A lone aromatic residue, a loop phenylalanine, sits among the acidic, amide and aliphatic side chains that make up this binding site. It belongs to a ubiquitin-like domain-containing protein from Candidatus Kentron sp. TC, the target of an antibody Fv. All structures and outcomes described here are computed, and none is an experimental measurement.

The target, possibly one domain of the full protein: MANEEIKVTLVVPPNDQHIEIELDNSFRPGEIINNLIQEDILPSIQEGYRLAIKGGNELMDRPISEQGVIVGSVLRVLPNTDAGAGLWLIFELFV

The starting Fv: VH: EVQLVESGGGLVQPGGSLRLSCAASGFTFSSFVMHWVRQAPGKGLEWVASIDPEDGDTYYADSVKGRFTISADTSKNTAYLQMNSLRAEDTAVYYCARALIRIKGRYSRIFGYWGQGTLVTVSS VL: DIQMTQSPSSLSASVGDRVTITCRASQSISNKLAWYQQKPGKAPKLLIYSASTLQSGVPSRFSGSRSGTDFTLTISSLQPEDFATYYCQQSYSSSLTFGQGTKVEIK

Modelled complex:
């Protein structure tokens, strides 16, 4: 299957900021997260992050195109801790 | 798929001018910063110029400021490098390159996609 | 401009060898460093960005690391297709700069 460039929207902590990105559909969730950290959109944290389709499944370490991500998809960035809500509170205290 | 095709290279005398083109396809051209990078024969890579087609911001290496102009025509999905007052040291293969990823509101400086290059030879 | 100094300028190695190439920035550039591979007559290919993140499709034998302003590209077990020239590039400032390159040759 040929690689395609797709536009998606990320919902990013702590304030559920919506960020539009355009990328090759072969990107893996970790690569997307690393680019957000590179661009100072996300802080680097020891626990790391994961992606999920908004209202749907968490994405595994495979190309996003293999997991139902298409043009116009909305993906949520989530901290990897069981303190997902707690990490949001931590962000609120420091922002 | 992302494709970048350079054209317009050739032989030119010192002091002459040449315009390079980079025809782009497979992505939203106006969203991505475009770059020119050159490589003199047997030498390393040297960044030349960049343009953000969305707002028109341009950046140049000191070695080419005042002589080269980068531009973009979003209706043609093409970036250009206008080279004036050419010198022997401008002899190189010129590559166009696109940023790896677009994140709205950010300027990516990672060369994720490259064309095949076009040779410019400046010789009397 | 931020100067990027690569070492060595060239090296000879055998298939299976561990190869290490270093790049030093003249100032702090955070993790904003990329590595490229270039074979003769071909355009460069992105290998690593953000100092240690592998580009999609790059073999896991390639890795990158950072210590302060020193950056390292490592090839854990050199393969025949890895004989090439490698460049680092800082992505920190709007005035982009490359290292001078490291040629990896067959011993």
């Amino acid at each position: 299957m040929a690689n395609e460039e797709i536009k998606v929207t990320l919902v990013v902590p702590p304030n559920d900021q919506h960020i539009e990105i355009e990328l090759d559909n072969s990107f893996r969730p970790g690569e997307i997260i690393n680019n957000l950290i590179q661009e100072d959109i996300l802080p680097s944290i020891q626990e790391g992050y994961r992606l999920a389709i908004k209202g749907g499944n968490e994405l595994m370490d495979r190309p996003i195109s293999e997991q139902g991500v298409i043009v116009g998809s909305v993906l949520r960035v989530l901290p990897n801790t069981d303190a997902g809500a707690g990490l949001w509170l931590i962000f609120e205290l420091f922002v | 798929e992302v494709q970048l095709v350079e054209s317009g290279g050739g032989l030119v005398q010192p002091g002459g001018s040449l315009r390079l083109s980079c025809a782009a396809s497979g992505f939203t051209f106006s969203s991505f910063v475009m770059h020119w990078v050159r490589q003199a024969p047997g030498k390393g890579l040297e960044w030349v110029a960049s343009i953000d087609p969305e707002d028109g911001d341009t950046y140049y290496a000191d070695s080419v400021k005042g002589r080269f102009t980068i531009s973009a025509d979003t209706s043609k999905n093409t970036a250009y490098l206008q080279m004036n007052s050419l010198r022997a040291e401008d002899t190189a293969v010129y590559y166009c390159a696109r940023a790896l990823i677009r994140i709205k509101g950010r300027y990516s400086r990672i060369f994720g996609y490259w064309g095949q290059g076009t040779l410019v030879t400046v010789s009397s | 401009d931020i100067q990027m100094t690569q070492s060595p300028s060239s090296l000879s190695a055998s298939v299976g060898d561990r190869v290490t190439i270093t790049c030093r920035a003249s100032q702090s550039i955070s993790n904003k460093l990329a590595w490229y591979q270039q074979k003769p007559g071909k355009a460069p290919k992105l290998l690593i960005y953000s100092a240690s993140t592998l580009q999609s499709g790059v073999p896991s034998r390639f890795s990158g690391s950072r210590s302060g302003t020193d950056f390292t590209l490592t090839i854990s077990s050199l393969q025949p297709e890895d004989f090439a020239t490698y460049y680092c590039q800082q992505s920190y400032s709007s005035s982009l700069t490359f290292g001078q390159g490291t040629k990896v040759e067959i011993k």

Residues are numbered sequentially along each chain, without an antibody numbering scheme. In the starting model, CDR-H3 runs along the target strand from Glu20 to Leu23 and reaches the helix carrying Asn35 and Glu39, which the light chain also contacts. Each mutant is compared with the parent sequence, meaning the best design so far.

What happens when heavy-chain I103S puts a small polar residue in CDR-H3?

Result: Predicted binding is far weaker. Heavy-chain Ile103 packs against target Ile21, Asn35, Glu39 and Ile41, bridging strand and helix. With serine, the complex cannot be modelled with confidence, probably because so short a side chain leaves this partly hydrophobic hollow unfilled.

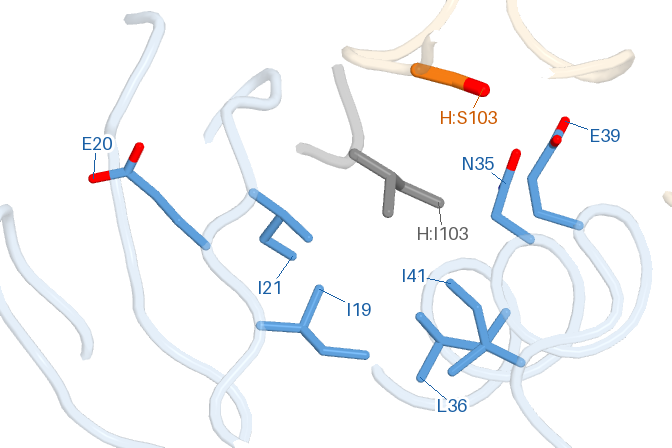
Heavy-chain I103S overlaid on the parent pose near target Ile21, Asn35, Glu39 and Ile41, with the old side chain gray, the new one orange and the target blue. Here and below, any dashes link polar atoms that lie close in one sampled model; only those that persist from model to model count as bonds in the text.

How does light-chain L54E, in CDR-L2, fare?

Result: It ranks about the same, and the parent sequence stays. The leucine only grazes target Glu31, and the glutamate only grazes Arg28 and Glu31. A few contacts shift elsewhere, but this position seems too peripheral for the charge to matter.

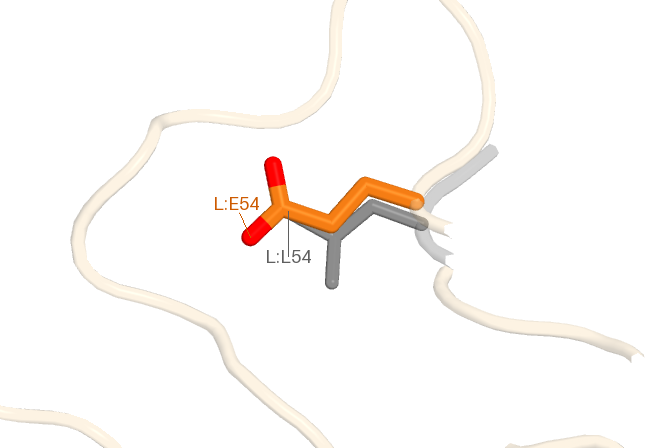
Light-chain L54E, with no target residue close enough to be drawn.

What about an acid elsewhere in that loop, light-chain S50D?

Result: The mutation is computed to be strongly unfavorable. Light-chain Ser50 hydrogen-bonds to target Gln38, whereas the aspartate mutant has no reliable docked structure. A carboxylate cannot donate a hydrogen bond, and it may be unwelcome so close to an acidic target.

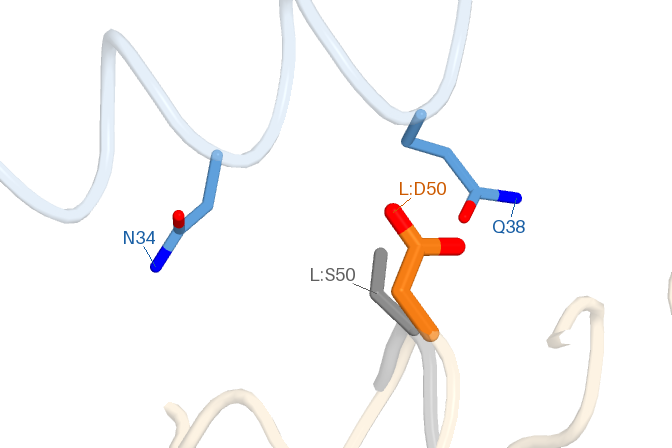
Light-chain S50D overlaid on the parent pose, with target Asn34 and Gln38.

What does proline do in CDR-H3, as heavy-chain R102P?

Result: This is a large predicted loss. Heavy-chain Arg102 forms a salt bridge with target Glu20, packs against Glu22 and shares a backbone hydrogen bond with it. The mutant's placement is uncertain. Proline lacks a backbone NH and restricts the chain's shape, so it likely disrupts the pairing with the target strand.

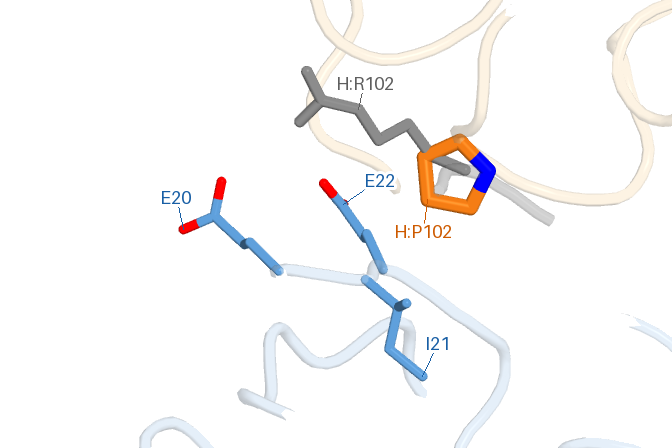
Heavy-chain R102P overlaid on the parent pose, with target Glu20, Ile21 and Glu22.

What comes of trimming one carbon with heavy-chain I101V?

Result: Predicted affinity is lower. Valine keeps the isoleucine's contacts with target Leu23 and Asn35 and adds Phe27, while light-chain Ser56 loses its hydrogen bond to target Glu31. The smaller side chain may fill the space less snugly, despite its extra neighbor.

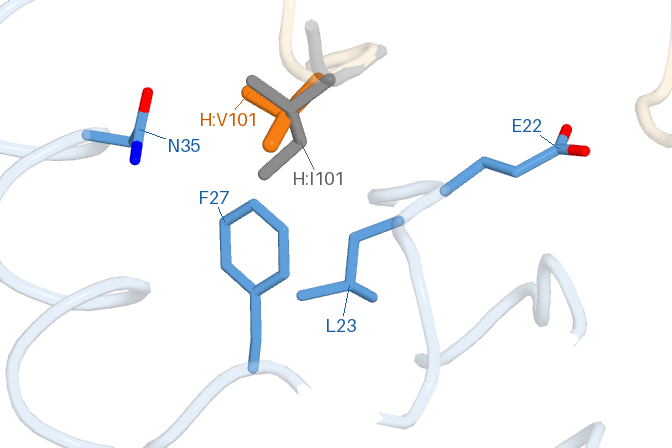
Heavy-chain I101V, with target Leu23, Phe27 and Asn35.

How does the framework mutation light-chain Y49R compare?

Result: It ranks far lower. Light-chain Tyr49 both packs against target Asn35 and hydrogen-bonds to it, and no dependable binding mode emerges with arginine. Positive charge might seem to suit this target, but a flexible chain is probably a poor substitute for the flat ring.

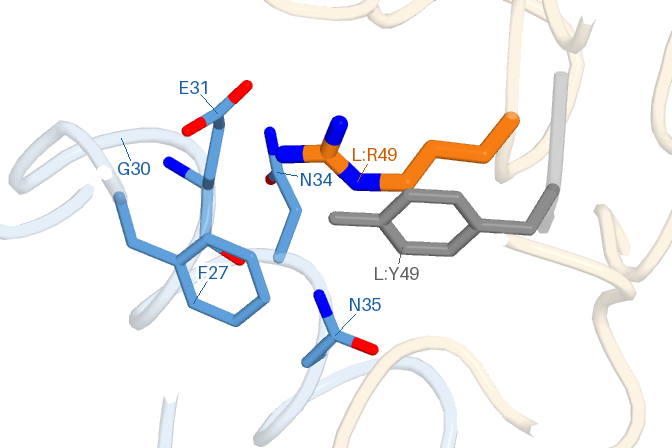
Light-chain Y49R, with target Phe27, Glu31, Asn34 and Asn35.

What is the effect of light-chain S91V in CDR-L3?

Result: Predicted binding is stronger, and this mutant becomes the parent sequence. Serine and valine alike just brush target Gln38. Heavy-chain Ile101 picks up target Phe27, but it also did so with light-chain L54E, to no benefit. The contacts do not explain this gain.

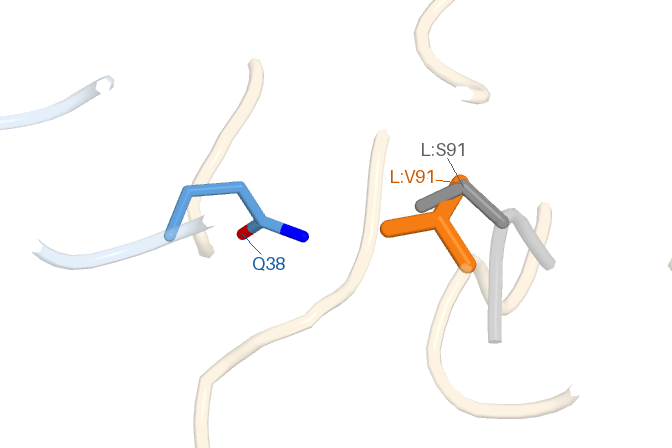
Light-chain S91V, with target Gln38.

What if heavy-chain L100N places an amide in CDR-H3?

Result: The swap is computed to be unfavorable. Heavy-chain Leu100 packs against target Phe27, while asparagine hydrogen-bonds to target Asn35 instead. Contacts rearrange along the helix: heavy-chain Ile103 trades target Asn35 for Leu36, and light-chain Thr53 loses its hydrogen bond to target Asn34. The new bond apparently does not make up for the disturbance.

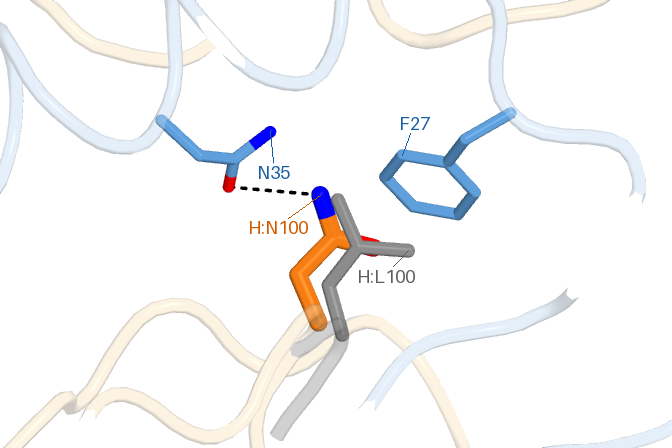
Heavy-chain L100N, with target Phe27 and Asn35.

Where does heavy-chain K104R, one base for another, land?

Result: It ranks lower. Both residues pack against target Glu20 and pair with its backbone, but neighboring heavy-chain Arg102 loses its salt bridge to that glutamate. The bulkier arginine may crowd this spot, though the cause is uncertain.

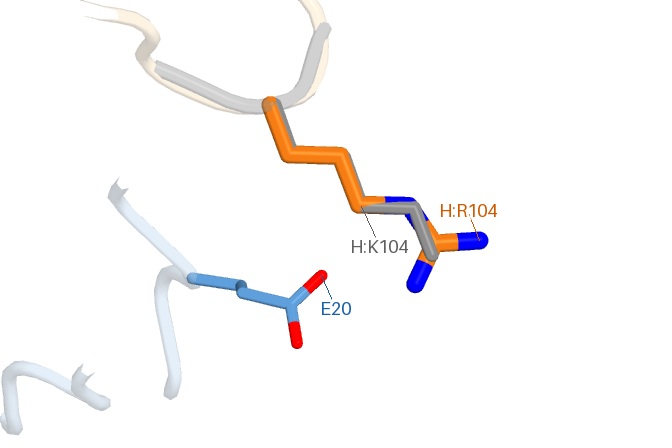
Heavy-chain K104R, with target Glu20.

What does a smaller residue do in heavy-chain L100S?

Result: Predicted affinity is essentially unchanged, so the leucine stays. Serine hardly reaches target Phe27, suggesting that the leucine's packing is dispensable. The salt bridge from heavy-chain Arg102 to target Glu20 and the hydrogen bond from light-chain Thr53 to target Asn34 also vanish, so losing them cannot alone explain the two preceding outcomes.

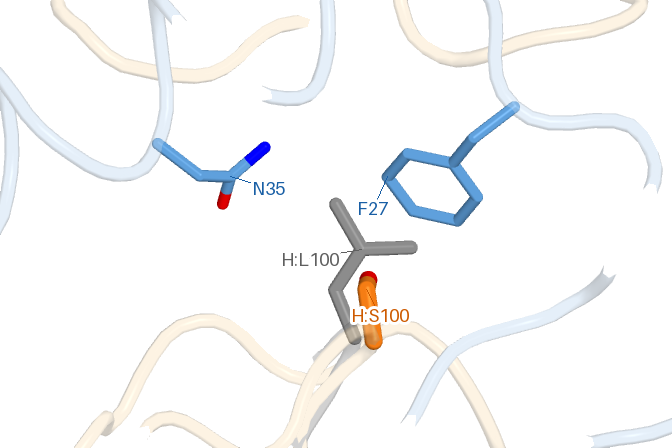
Heavy-chain L100S, with target Phe27 and Asn35.

How does heavy-chain S108P, further along CDR-H3, turn out?

Result: It is a predicted gain and joins light-chain S91V in the parent sequence. The serine only skims target Glu39, whereas the proline ring packs against it. Lying outside the stretch that pairs with the target strand, proline may also steady the loop.

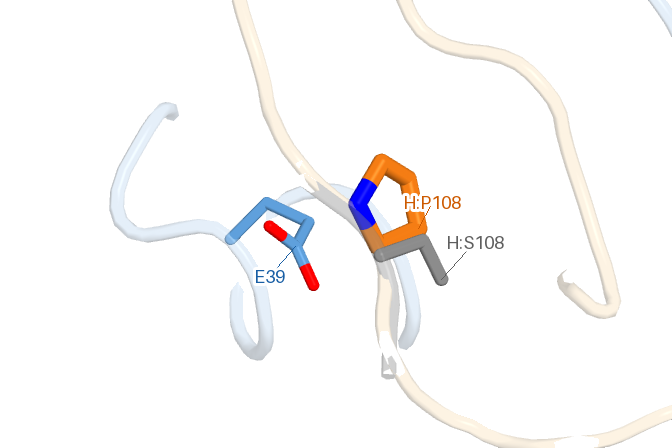
Heavy-chain S108P, with target Glu39.

What follows from adding a charge with heavy-chain L100E?

Result: Predicted binding is weaker. Glutamate packs against target Phe27 as leucine does, but light-chain Tyr49 loses both its hydrogen bond and its packing with target Asn35. Taken with the asparagine and serine mutants, this suggests that larger polar groups here unsettle the contacts around that target asparagine, while a small one is tolerated.

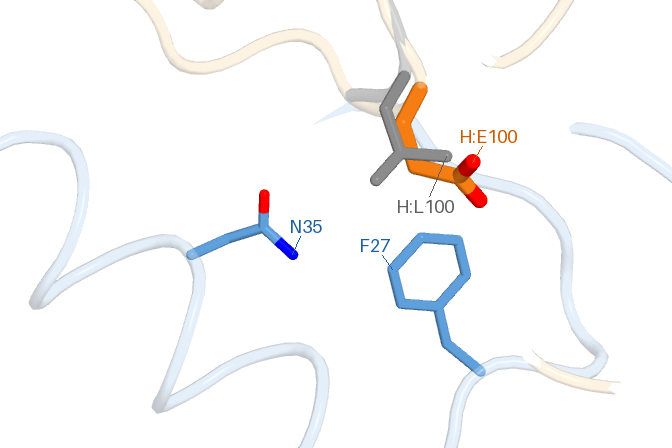
Heavy-chain L100E, with target Phe27 and Asn35.

What does heavy-chain I110T bring to CDR-H3?

Result: The ranking hardly moves, and the isoleucine is kept. Its packing against target Gln38 gives way to a hydrogen bond from threonine to the same residue, apparently an even trade.

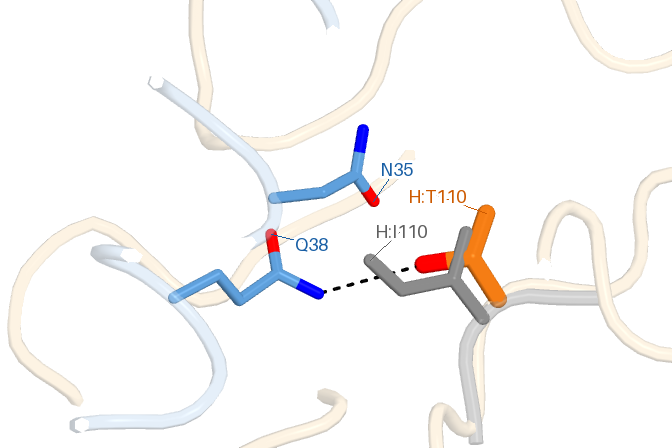
Heavy-chain I110T, with target Asn35 and Gln38.

And what of heavy-chain I103P?

Result: Predicted affinity is much lower. In the current parent sequence, heavy-chain Ile103 rests against target Ile21, Glu39 and Ile41, but the proline mutant cannot be placed with confidence. Like serine, proline probably lacks the reach to fill the hollow, and it may also distort the strand pairing on either side.

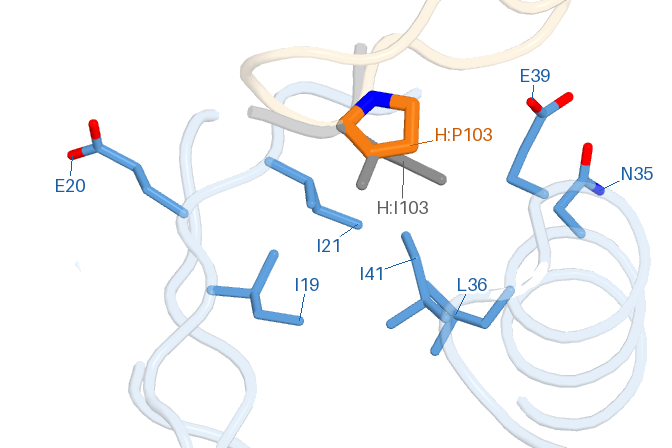
Heavy-chain I103P overlaid on the parent pose, with target Ile21, Asn35, Glu39 and Ile41.

What happens when heavy-chain R102F exchanges a charge for a ring?

Result: The mutation is computed to be favorable and is carried forward. Phenylalanine gives up the salt bridge to target Glu20 but packs across Glu20, Ile21 and Glu22, keeping the backbone hydrogen bond to Glu22. Broad packing seems to be worth more here than the ion pair, provided the backbone can still pair, which proline would hinder.

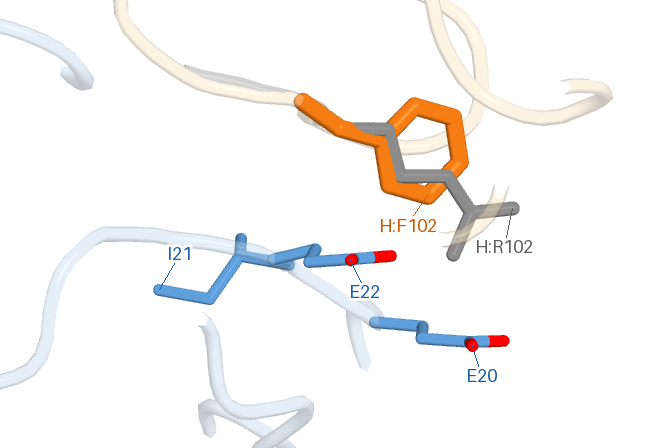
Heavy-chain R102F, with target Glu20, Ile21 and Glu22.

The best design overall combines light-chain S91V with heavy-chain S108P and R102F. It ranks far higher than the starting Fv, and its interface is modelled with confidence.

Its sequence: VH: EVQLVESGGGLVQPGGSLRLSCAASGFTFSSFVMHWVRQAPGKGLEWVASIDPEDGDTYYADSVKGRFTISADTSKNTAYLQMNSLRAEDTAVYYCARALIFIKGRYPRIFGYWGQGTLVTVSS VL: DIQMTQSPSSLSASVGDRVTITCRASQSISNKLAWYQQKPGKAPKLLIYSASTLQSGVPSRFSGSRSGTDFTLTISSLQPEDFATYYCQQVYSSSLTFGQGTKVEIK

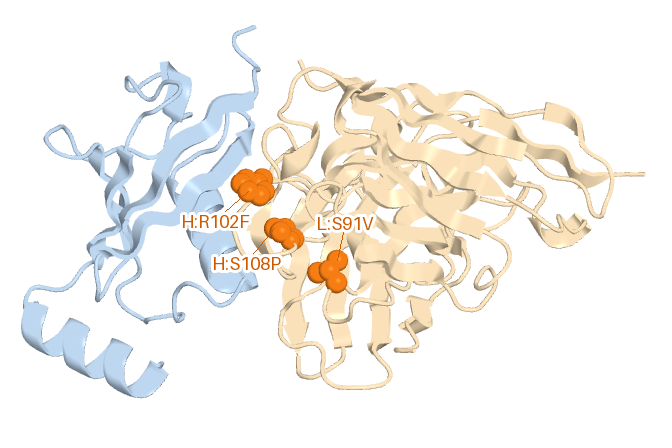
The final complex, with the target pale blue, the binder pale orange and the side chains that differ from the start as orange spheres.

The predictions favor a CDR-H3 that pairs its backbone with target Glu20 and Glu22 and lays nonpolar side chains over strand and helix. On the heavy chain, that means isoleucine at 101 and 103, an aromatic ring at 102, lysine over arginine at 104, and proline at 108 against target Glu39. On the light chain, they favor Tyr49 against target Asn35, a small neutral hydrogen-bonding residue at 50 for target Gln38, and valine at 91. Heavy-chain 110 accepts isoleucine or threonine, and heavy-chain 100, beside target Phe27, accepts leucine or serine.

They disfavor proline at heavy-chain 102 or 103, smaller side chains at heavy-chain 101 or 103, asparagine or glutamate at heavy-chain 100, and charge at light-chain 49 or 50. Although the site is acidic, neither added arginine helps, and the modelled gains all come from nonpolar residues.